Fitting an antibody to a Flavobacterium protein surface

A surface that mixes nonpolar side chains with charged ones poses a chemical problem: excluding water favors the first kind but is costly for the second. The target here, a glutamine amidotransferase type-2 domain-containing protein from Flavobacterium, presents such a surface to an antibody Fv. All structures and binding changes are computed predictions, not measurements.

Target sequence: MHNGKINFAGIRDYILENELTDSVAIVLHPDSFDSLAMDYISQHGFMERPFEILGITILEDTTGSISRNKIETVEI

Starting design: VH: EVQLVQSGAEVKKPGESLKISCKGSGYTSTDFTMGWVRQMPGKGLEWMGDIRPEDSETTYSEKFKVQVTISADKSISTAYLQWSSLKASDTAMYYCARYATLFSRYPIYIILYWGQGTLVTVSS VL: DIVMTQTPLSLSVTPGQPASISCRSSQSVEKDDGYNLLHWYLQKPGQSPQLLIYKASSLLSGVPDRFSGSGSGTDFTLKISRVEAEDVGVYYCSQSFDTTNTFGQGTKVEIK

Computed backbone of the complex, before any changes:
């Protein structure tokens, strides 16, 4: 885990390396979601809703079950 | 990439009107909050107010609400700061600011981008 | 209006030594979910301000990790573990908790 901070480059690489398609969404701890959003906005100037990277929807885990350092996927 | 480009420096006399501008570059969404920050010579930063281009709602610092008007033209990604009657005490650097808006649970507004500043000098 | 008070207002630091800046708000800037809407900016000489830290402790991408933020509620601290020449400037805390924003008075950091 890269210092417990999830950034745009890390998510982009994760999507490409795992060949994710729009059949899944990425689910992140709320703090990691915010960190990713700020990193994305810093690089791209704004963030649309729903939040997507390379066509993959990025969701916030509201259940509290995902650790700060973990990237999870879910079928959608 | 987001850039905020402000109108050029102004030299004015007391009693004159003035409208300065701040244009965001690129074809990004206009649904972002823009604000104005004053810095008097040798002094700190003072938030003056902001505008949500989505509904043109403005929020002013209590100090500035009767002194200036903040407006926007979202069709050209431009915010404005204007005075109907300048005073010598309005001499300052004026920065425009653009917020990053985090929407994960509720909107959180954080100033992320700053313009280069517009120096306004008001003297007899 | 939420008043933001910084201490000290001026700080002279030997290169390589740590620096610490306090920011106190006149009322809590902590939301119900535990987020603190307190941000830190640096204005280097002759430049526009730039964001360093948001939500009390989150470092903006590209900001060196010698910077850190901490605190909650009404009391916040920005720390620089080893001050470098490029860290010179005026540091401001700011809140975005209510419909208005306010800045602290600024803390000038210079190299001695």
């Amino acid at each position: 885990m890269h210092n417990g901070k999830i950034n745009f480059a890390g998510i982009r690489d994760y999507i490409l390396e795992n060949e994710l398609t729009d059949s899944v969404a990425i689910v992140l701890h709320p703090d990691s979601f915010d960190s990713l959003a700020m990193d994305y906005i810093s690089q791209h100037g704004f963030m649309e809703r729903p939040f997507e990277i390379l066509g993959i929807t990025i969701l916030e885990d509201t259940t509290g079950s995902i650790s700060r350092n973990k990237i999870e996927t879910v079928e959608i | 990439e987001v850039q905020l480009v402000q109108s050029g420096a102004e030299v004015k006399k007391p009693g004159e009107s003035l409208k300065i501008s701040c244009k965001g570059s690129g074809y990004t969404s206009t649904d972002f909050t823009m604000g104005w920050v004053r810095q008097m010579p040798g002094k700190g930063l003072e938030w003056m107010g902001d505008i949500r281009p989505e509904d043109s709602e403005t929020t002013y610092s209590e100090k500035f609400k009767v002194q200036v008007t903040i407006s926007a033209d979202k069709s050209i990604s431009t915010a404005y700061l204007q005075w109907s009657s300048l005073k010598a005490s309005d001499t300052a650097m004026y920065y425009c600011a653009r917020y990053a808006t985090l929407f994960s649970r509720y909107p959180i507004y954080i100033i992320l981008y700053w313009g280069q500043g517009t120096l306004v000098t008001v003297s007899s | 209006d939420i008043v933001m008070t910084q201490t000290p207002l001026s700080l002279s630091v030997t290169p390589g030594q740590p620096a610490s800046i306090s920011c106190r708000s006149s009322q809590s800037v902590e939301k119900d979910d535990g987020y603190n809407l307190l941000h830190w900016y640096l204005q280097k000489p002759g430049q526009s301000p730039q964001l360093l830290i948001y939500k009390a402790s989150s470092l903006l991408s590209g900001v060196p990790d010698r910077f850190s933020g901490s605190g909650s509620g009404t009391d916040f601290t920005l720390k620089i573990s080893r001050v470098e020449a490029e860290d010179v400037g005026v540091y401001y805390c700011s809140q975005s908790f209510d419909t208005t924003n306010t800045f602290g008075q600024g803390t000038k950091v210079e190299i001695k």

Residues are numbered sequentially along each chain, not by an antibody convention. Binder residues are marked heavy or light, and all others belong to the target. The starting design serves as the current lead until another displaces it.

1. The first design has glutamine in place of heavy Phe103 and tyrosine in place of heavy Ser104, both in CDR-H3, the third heavy-chain binding loop. The starting antibody cannot be placed reliably on the target, so its contacts are unknown. Predicted affinity decreases. The variant's placement is also uncertain, and neither swap can be singled out.

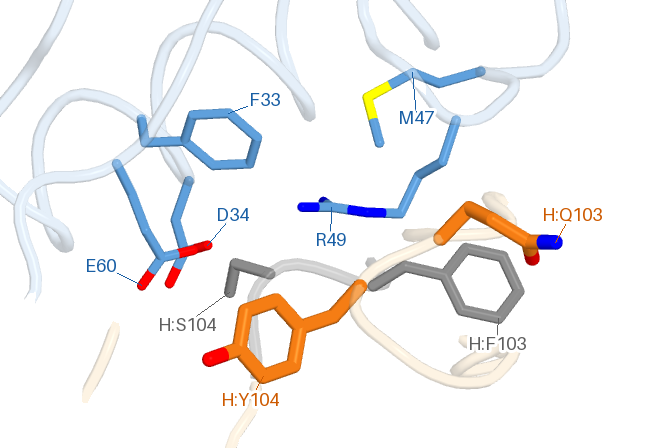
Heavy Phe103 to glutamine and heavy Ser104 to tyrosine near target Phe33, Met47 and Arg49, with old side chains gray, new ones orange and target residues blue. Each close-up shows one of several predicted models, with close polar atoms joined by dashes; the description keeps to bonds found in a majority of the models.

2. Methionine goes in place of heavy Phe103, and tryptophan in place of light Tyr54 in the framework. Computed affinity is maintained. No dependable binding geometry emerges, and neither swap is kept.

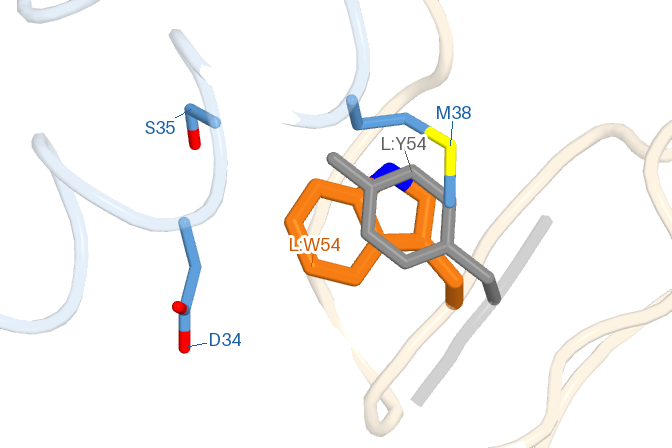
Tryptophan in place of light Tyr54, with target Asp34, Ser35 and Met38.

3. This design adds positive charge, with arginine in place of heavy Ser104 and lysine in place of light Tyr54. It is predicted to bind less avidly than the current lead. There are no trustworthy contacts to explain why.

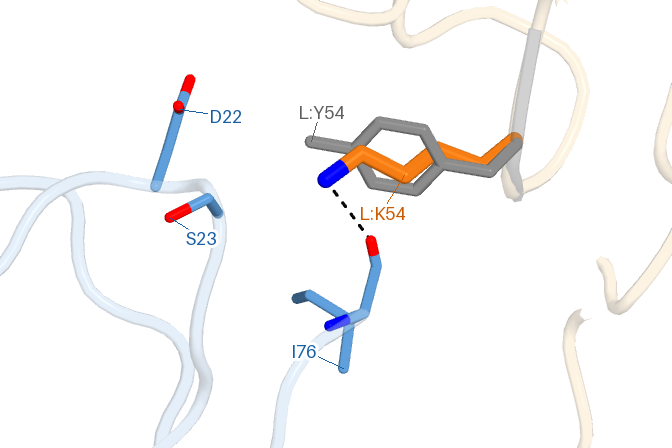
Lysine in place of light Tyr54, with the old binder laid onto the new pose near target Asp22, Ser23 and Ile76.

4. Isoleucine in place of light Leu59 moves a side-chain branch in CDR-L2. The swap is expected to leave binding about as potent as before. The isoleucine makes no consistent contact with the target and is not retained.

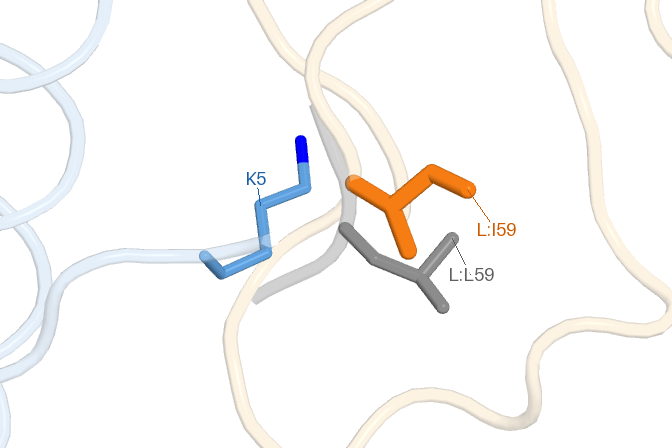
Isoleucine in place of light Leu59, with target Lys5.

5. Methionine in place of heavy Phe103 is now paired with tyrosine in place of light Ser61 in CDR-L2. Modelled affinity stays about level. The antibody's position remains unsettled, and the current lead stands.

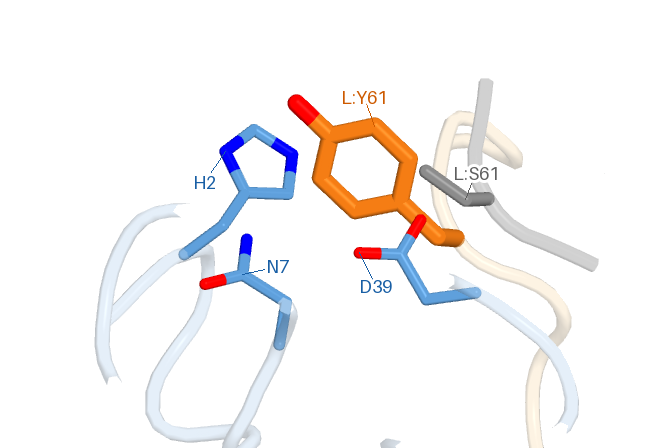
Tyrosine in place of light Ser61, with target His2, Asn7 and Asp39.

6. Methionine in place of light Tyr35 trades a CDR-L1 ring for a flexible, uncharged chain. The prediction is essentially unchanged affinity. Contacts are still unresolved, and the tyrosine stays.

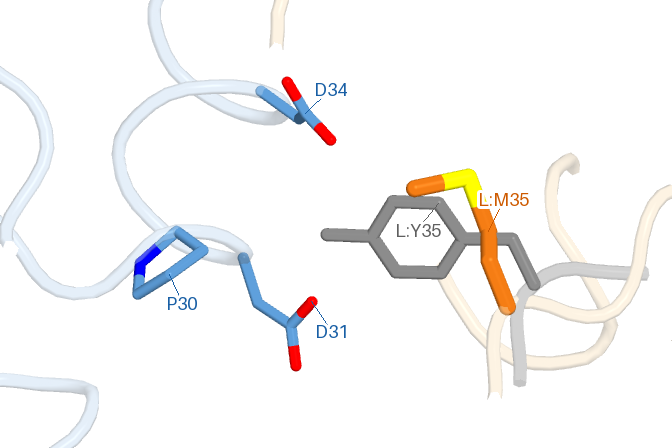
Methionine in place of light Tyr35, with target Pro30, Asp31 and Asp34.

7. Threonine in place of heavy Ser104 and glutamine in place of light Asn36, in CDR-L1, each add one carbon. The design is expected to bind less avidly than the current lead, and it has no reliable orientation. Every design that enlarges heavy Ser104 has fared worse, which may indicate limited room, although each carries a second swap.

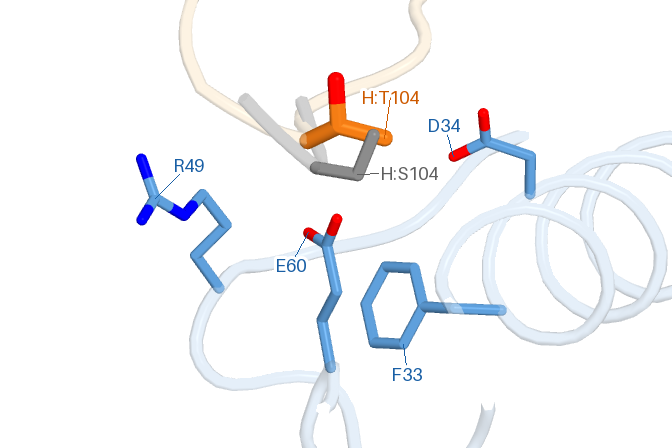
Threonine in place of heavy Ser104, with target Phe33, Asp34, Arg49 and Glu60.

8. Isoleucine goes in place of both heavy Thr101 and heavy Leu102, CDR-H3 neighbors with no established contacts. The pair is predicted to make binding more potent, and this design becomes the current lead. An interface can now be read: heavy Ile102 rests against target Asp34 and Met38, while heavy Ile101 grazes Ile41 and Met47. Nonpolar side chains that branch near the backbone may steady the loop against this helix, but the two contributions cannot be separated.

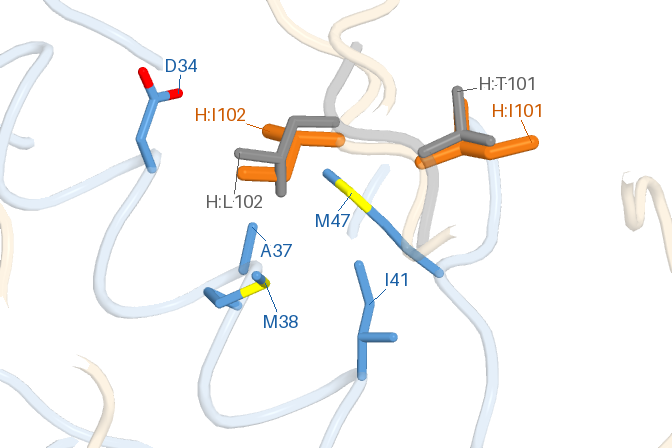
Isoleucines in place of heavy Thr101 and heavy Leu102, with target Asp34, Ala37, Met38, Ile41 and Met47.

9. Leucine goes in place of heavy Pro53, a CDR-H2 residue without lasting target contact, and tyrosine in place of heavy Phe103, which lies against target Met47 and Arg49. Predicted affinity increases, and both swaps are carried forward. The tyrosine keeps the same partners, the leucine stays out of steady contact, and heavy Ser29 now meets target Phe46. The added hydroxyl may suit the polar surroundings of Arg49, or losing proline may let nearby loops adjust.

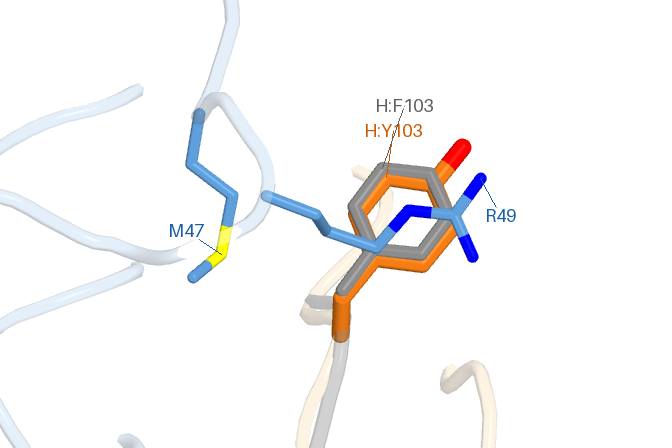
Tyrosine in place of heavy Phe103, with target Met47 and Arg49.

10. Lysine in place of heavy Tyr103 exchanges the ring on target Met47 and Arg49 for a charged chain. Computed affinity worsens sharply. The lysine only brushes target Phe33, Asp34, Arg49 and Glu60. Heavy Val2 reaches target Gly45, but light Tyr35 loses its packing against target Asp31. A thin, positive side chain probably cannot substitute for a broad ring beside an arginine.

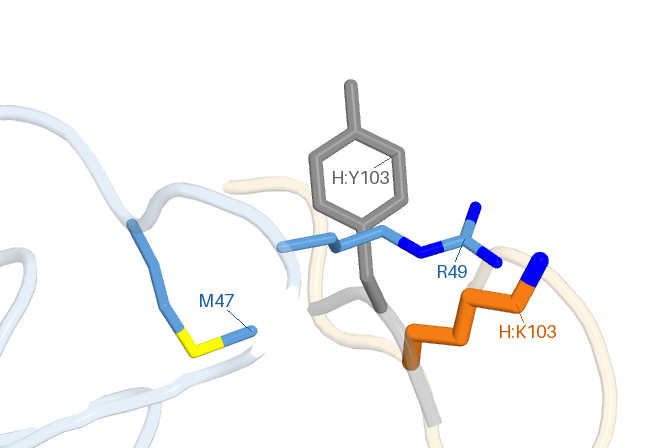
Lysine in place of heavy Tyr103, with target Met47 and Arg49.

11. Tyrosine goes in place of heavy Leu112, a CDR-H3 residue touching target Met38, and arginine in place of light Leu60, a CDR-L2 residue skimming Met38 and Ser42. The design is predicted to bind far less avidly than the current lead. Its binding geometry becomes uncertain. Extra bulk or charge around Met38 could be responsible.

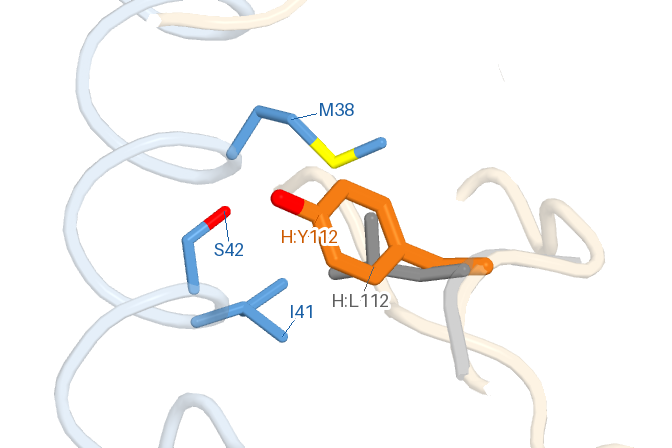
Tyrosine in place of heavy Leu112, laid onto the earlier design's pose, with target Met38, Ile41 and Ser42.

12. Isoleucine in place of heavy Tyr103 puts an aliphatic side chain at the position covering target Met47 and Arg49. The swap is expected to make binding far less potent. The antibody no longer has a dependable placement. Together with the lysine result, this suggests that the interface depends on a flat ring here, and that nonpolar character alone is insufficient.

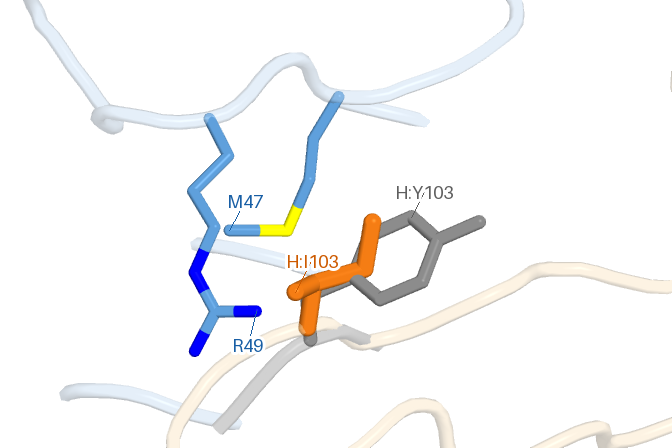
Isoleucine in place of heavy Tyr103, with target Met47 and Arg49.

13. This design has valine in place of heavy Ile101 and tyrosine in place of heavy Arg105. The isoleucine lightly touches target Ile41 and Met47, while the arginine forms salt bridges with Asp34 and Glu60 and a backbone hydrogen bond with Glu60. Modelled affinity decreases steeply, and no clear arrangement survives. Loss of the charge pairing is the likelier cause, though the valine may contribute.

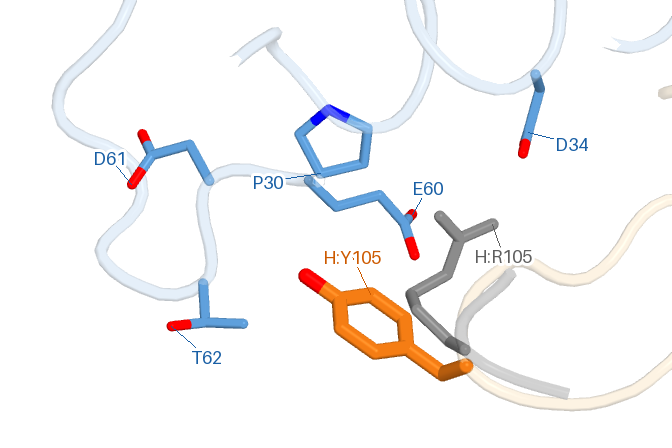
Tyrosine in place of heavy Arg105, with target Asp34, Glu60, Asp61 and Thr62.

14. Arginine goes in place of light Tyr35, which sits against target Pro30 and Asp31 and hydrogen-bonds to the latter. Predicted affinity improves greatly, making this design the current lead. The arginine forms salt bridges with target Asp34 and Glu60. Heavy Arg105 also gains contact with target Thr62, and light Lys55 packs against Asp34. Pairing with the acidic patch probably outweighs both the lost ring contacts and a new, unfavorable approach of light Asp33 to target Glu60.

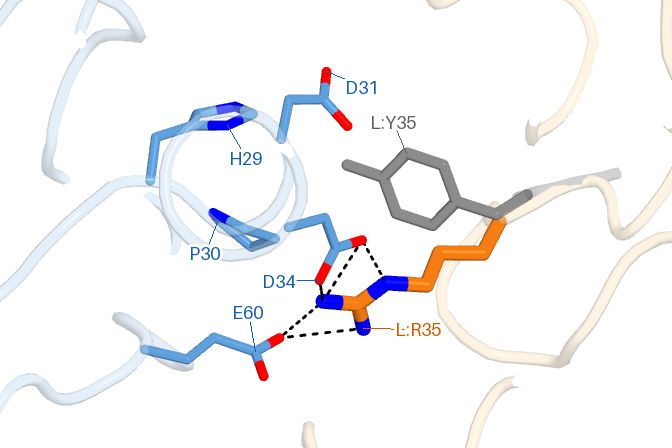
Arginine in place of light Tyr35, with target Pro30, Asp31, Asp34 and Glu60.

15. Leucine goes in place of light Tyr54, whose ring now lies against target Met38. The design is expected to bind much less avidly than the current lead. Leucine still touches Met38, and light Lys55 gains a salt bridge with target Asp31, so the contacts alone do not explain the loss. One possibility is that methionine's sulfur favors an aromatic neighbor.

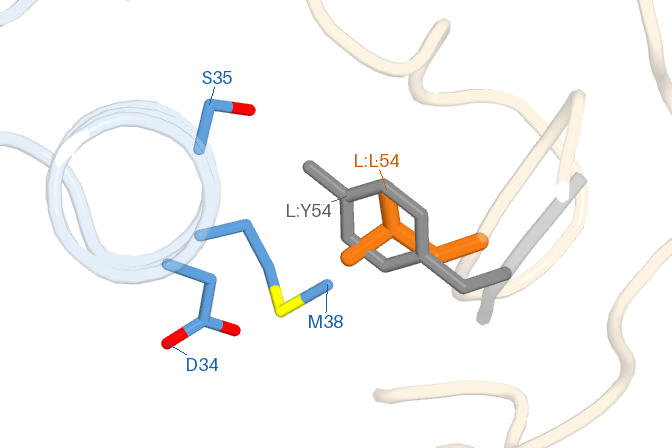
Leucine in place of light Tyr54, with target Asp34, Ser35 and Met38.

16. Methionine goes in place of heavy Ile101, at the fringe of target Ile41 and Met47, and arginine in place of light Lys55, a CDR-L2 residue salt-bridged to Asp34. The pair is predicted to make binding less potent. Methionine remains peripheral, while arginine bridges to both target Asp31 and Asp34. Target Met38 loses contact with heavy Ile110 and gains heavy Leu112, and heavy Arg52 approaches the like charge of target Arg49. These shifts may cost more than the added bridge returns.

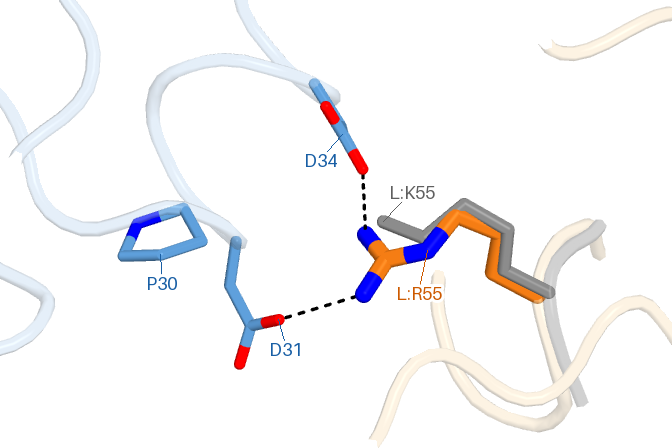
Arginine in place of light Lys55, with target Pro30, Asp31 and Asp34.

17. Glutamine in place of light Glu30 neutralizes a CDR-L1 residue with no persistent target contact. Computed affinity is maintained, and the swap is not kept. The glutamine likewise finds no partner, which probably explains the tolerance. Light Lys55 gains a salt bridge with target Asp31 without evident benefit.

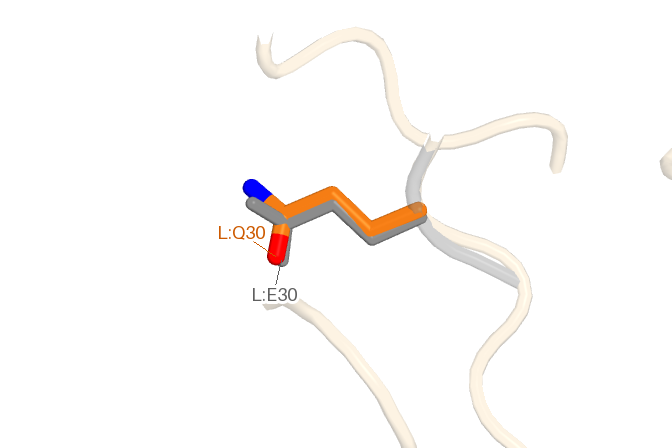
Glutamine in place of light Glu30, with no target residue close enough to draw.

The best design overall is design 14, which has a confidently modelled interface and is predicted to bind far better than the start. It carries heavy Leu53, Ile101, Ile102 and Tyr103, together with light Arg35.

Final design: VH: EVQLVQSGAEVKKPGESLKISCKGSGYTSTDFTMGWVRQMPGKGLEWMGDIRLEDSETTYSEKFKVQVTISADKSISTAYLQWSSLKASDTAMYYCARYAIIYSRYPIYIILYWGQGTLVTVSS VL: DIVMTQTPLSLSVTPGQPASISCRSSQSVEKDDGRNLLHWYLQKPGQSPQLLIYKASSLLSGVPDRFSGSGSGTDFTLKISRVEAEDVGVYYCSQSFDTTNTFGQGTKVEIK

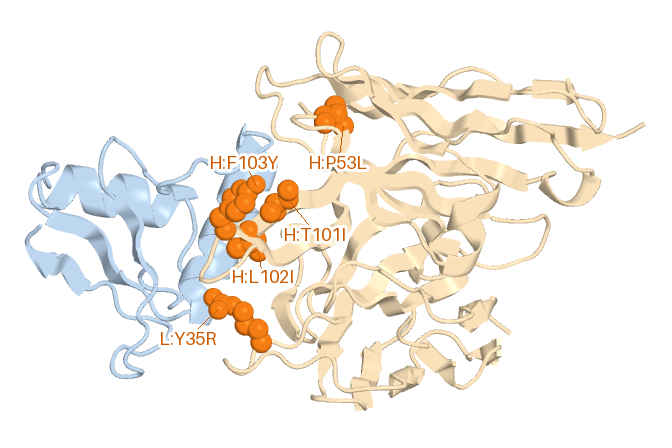
The final complex, with the target pale blue, the binder pale orange and side chains that differ from the start as orange spheres.

The predictions favor positive side chains facing target Asp34 and Glu60, supplied by light Arg35, light Lys55 and heavy Arg105. The evidence is cleanest for light Arg35, which arrives as a single swap. Extra salt bridges are not automatically useful, since no design that adds one to target Asp31 improves.

Around target Met38, the predictions favor nonpolar packing from heavy Ala100, Ile102 and Ile110 and a ring at light position 54. Target Met47 and Arg49 are best covered by another ring, at heavy position 103. Heavy Ser104, against target Phe33, is probably best left small. Heavy Asp31 pairs with target Arg49, and heavy Arg98 and Tyr113 hydrogen-bond to the target backbone, though no swap tests these residues.

The changes to avoid are replacing either ring with a nonaromatic chain and, on the weaker evidence of paired swaps, removing the charge of heavy Arg105 or crowding target Met38 with bulkier or charged groups.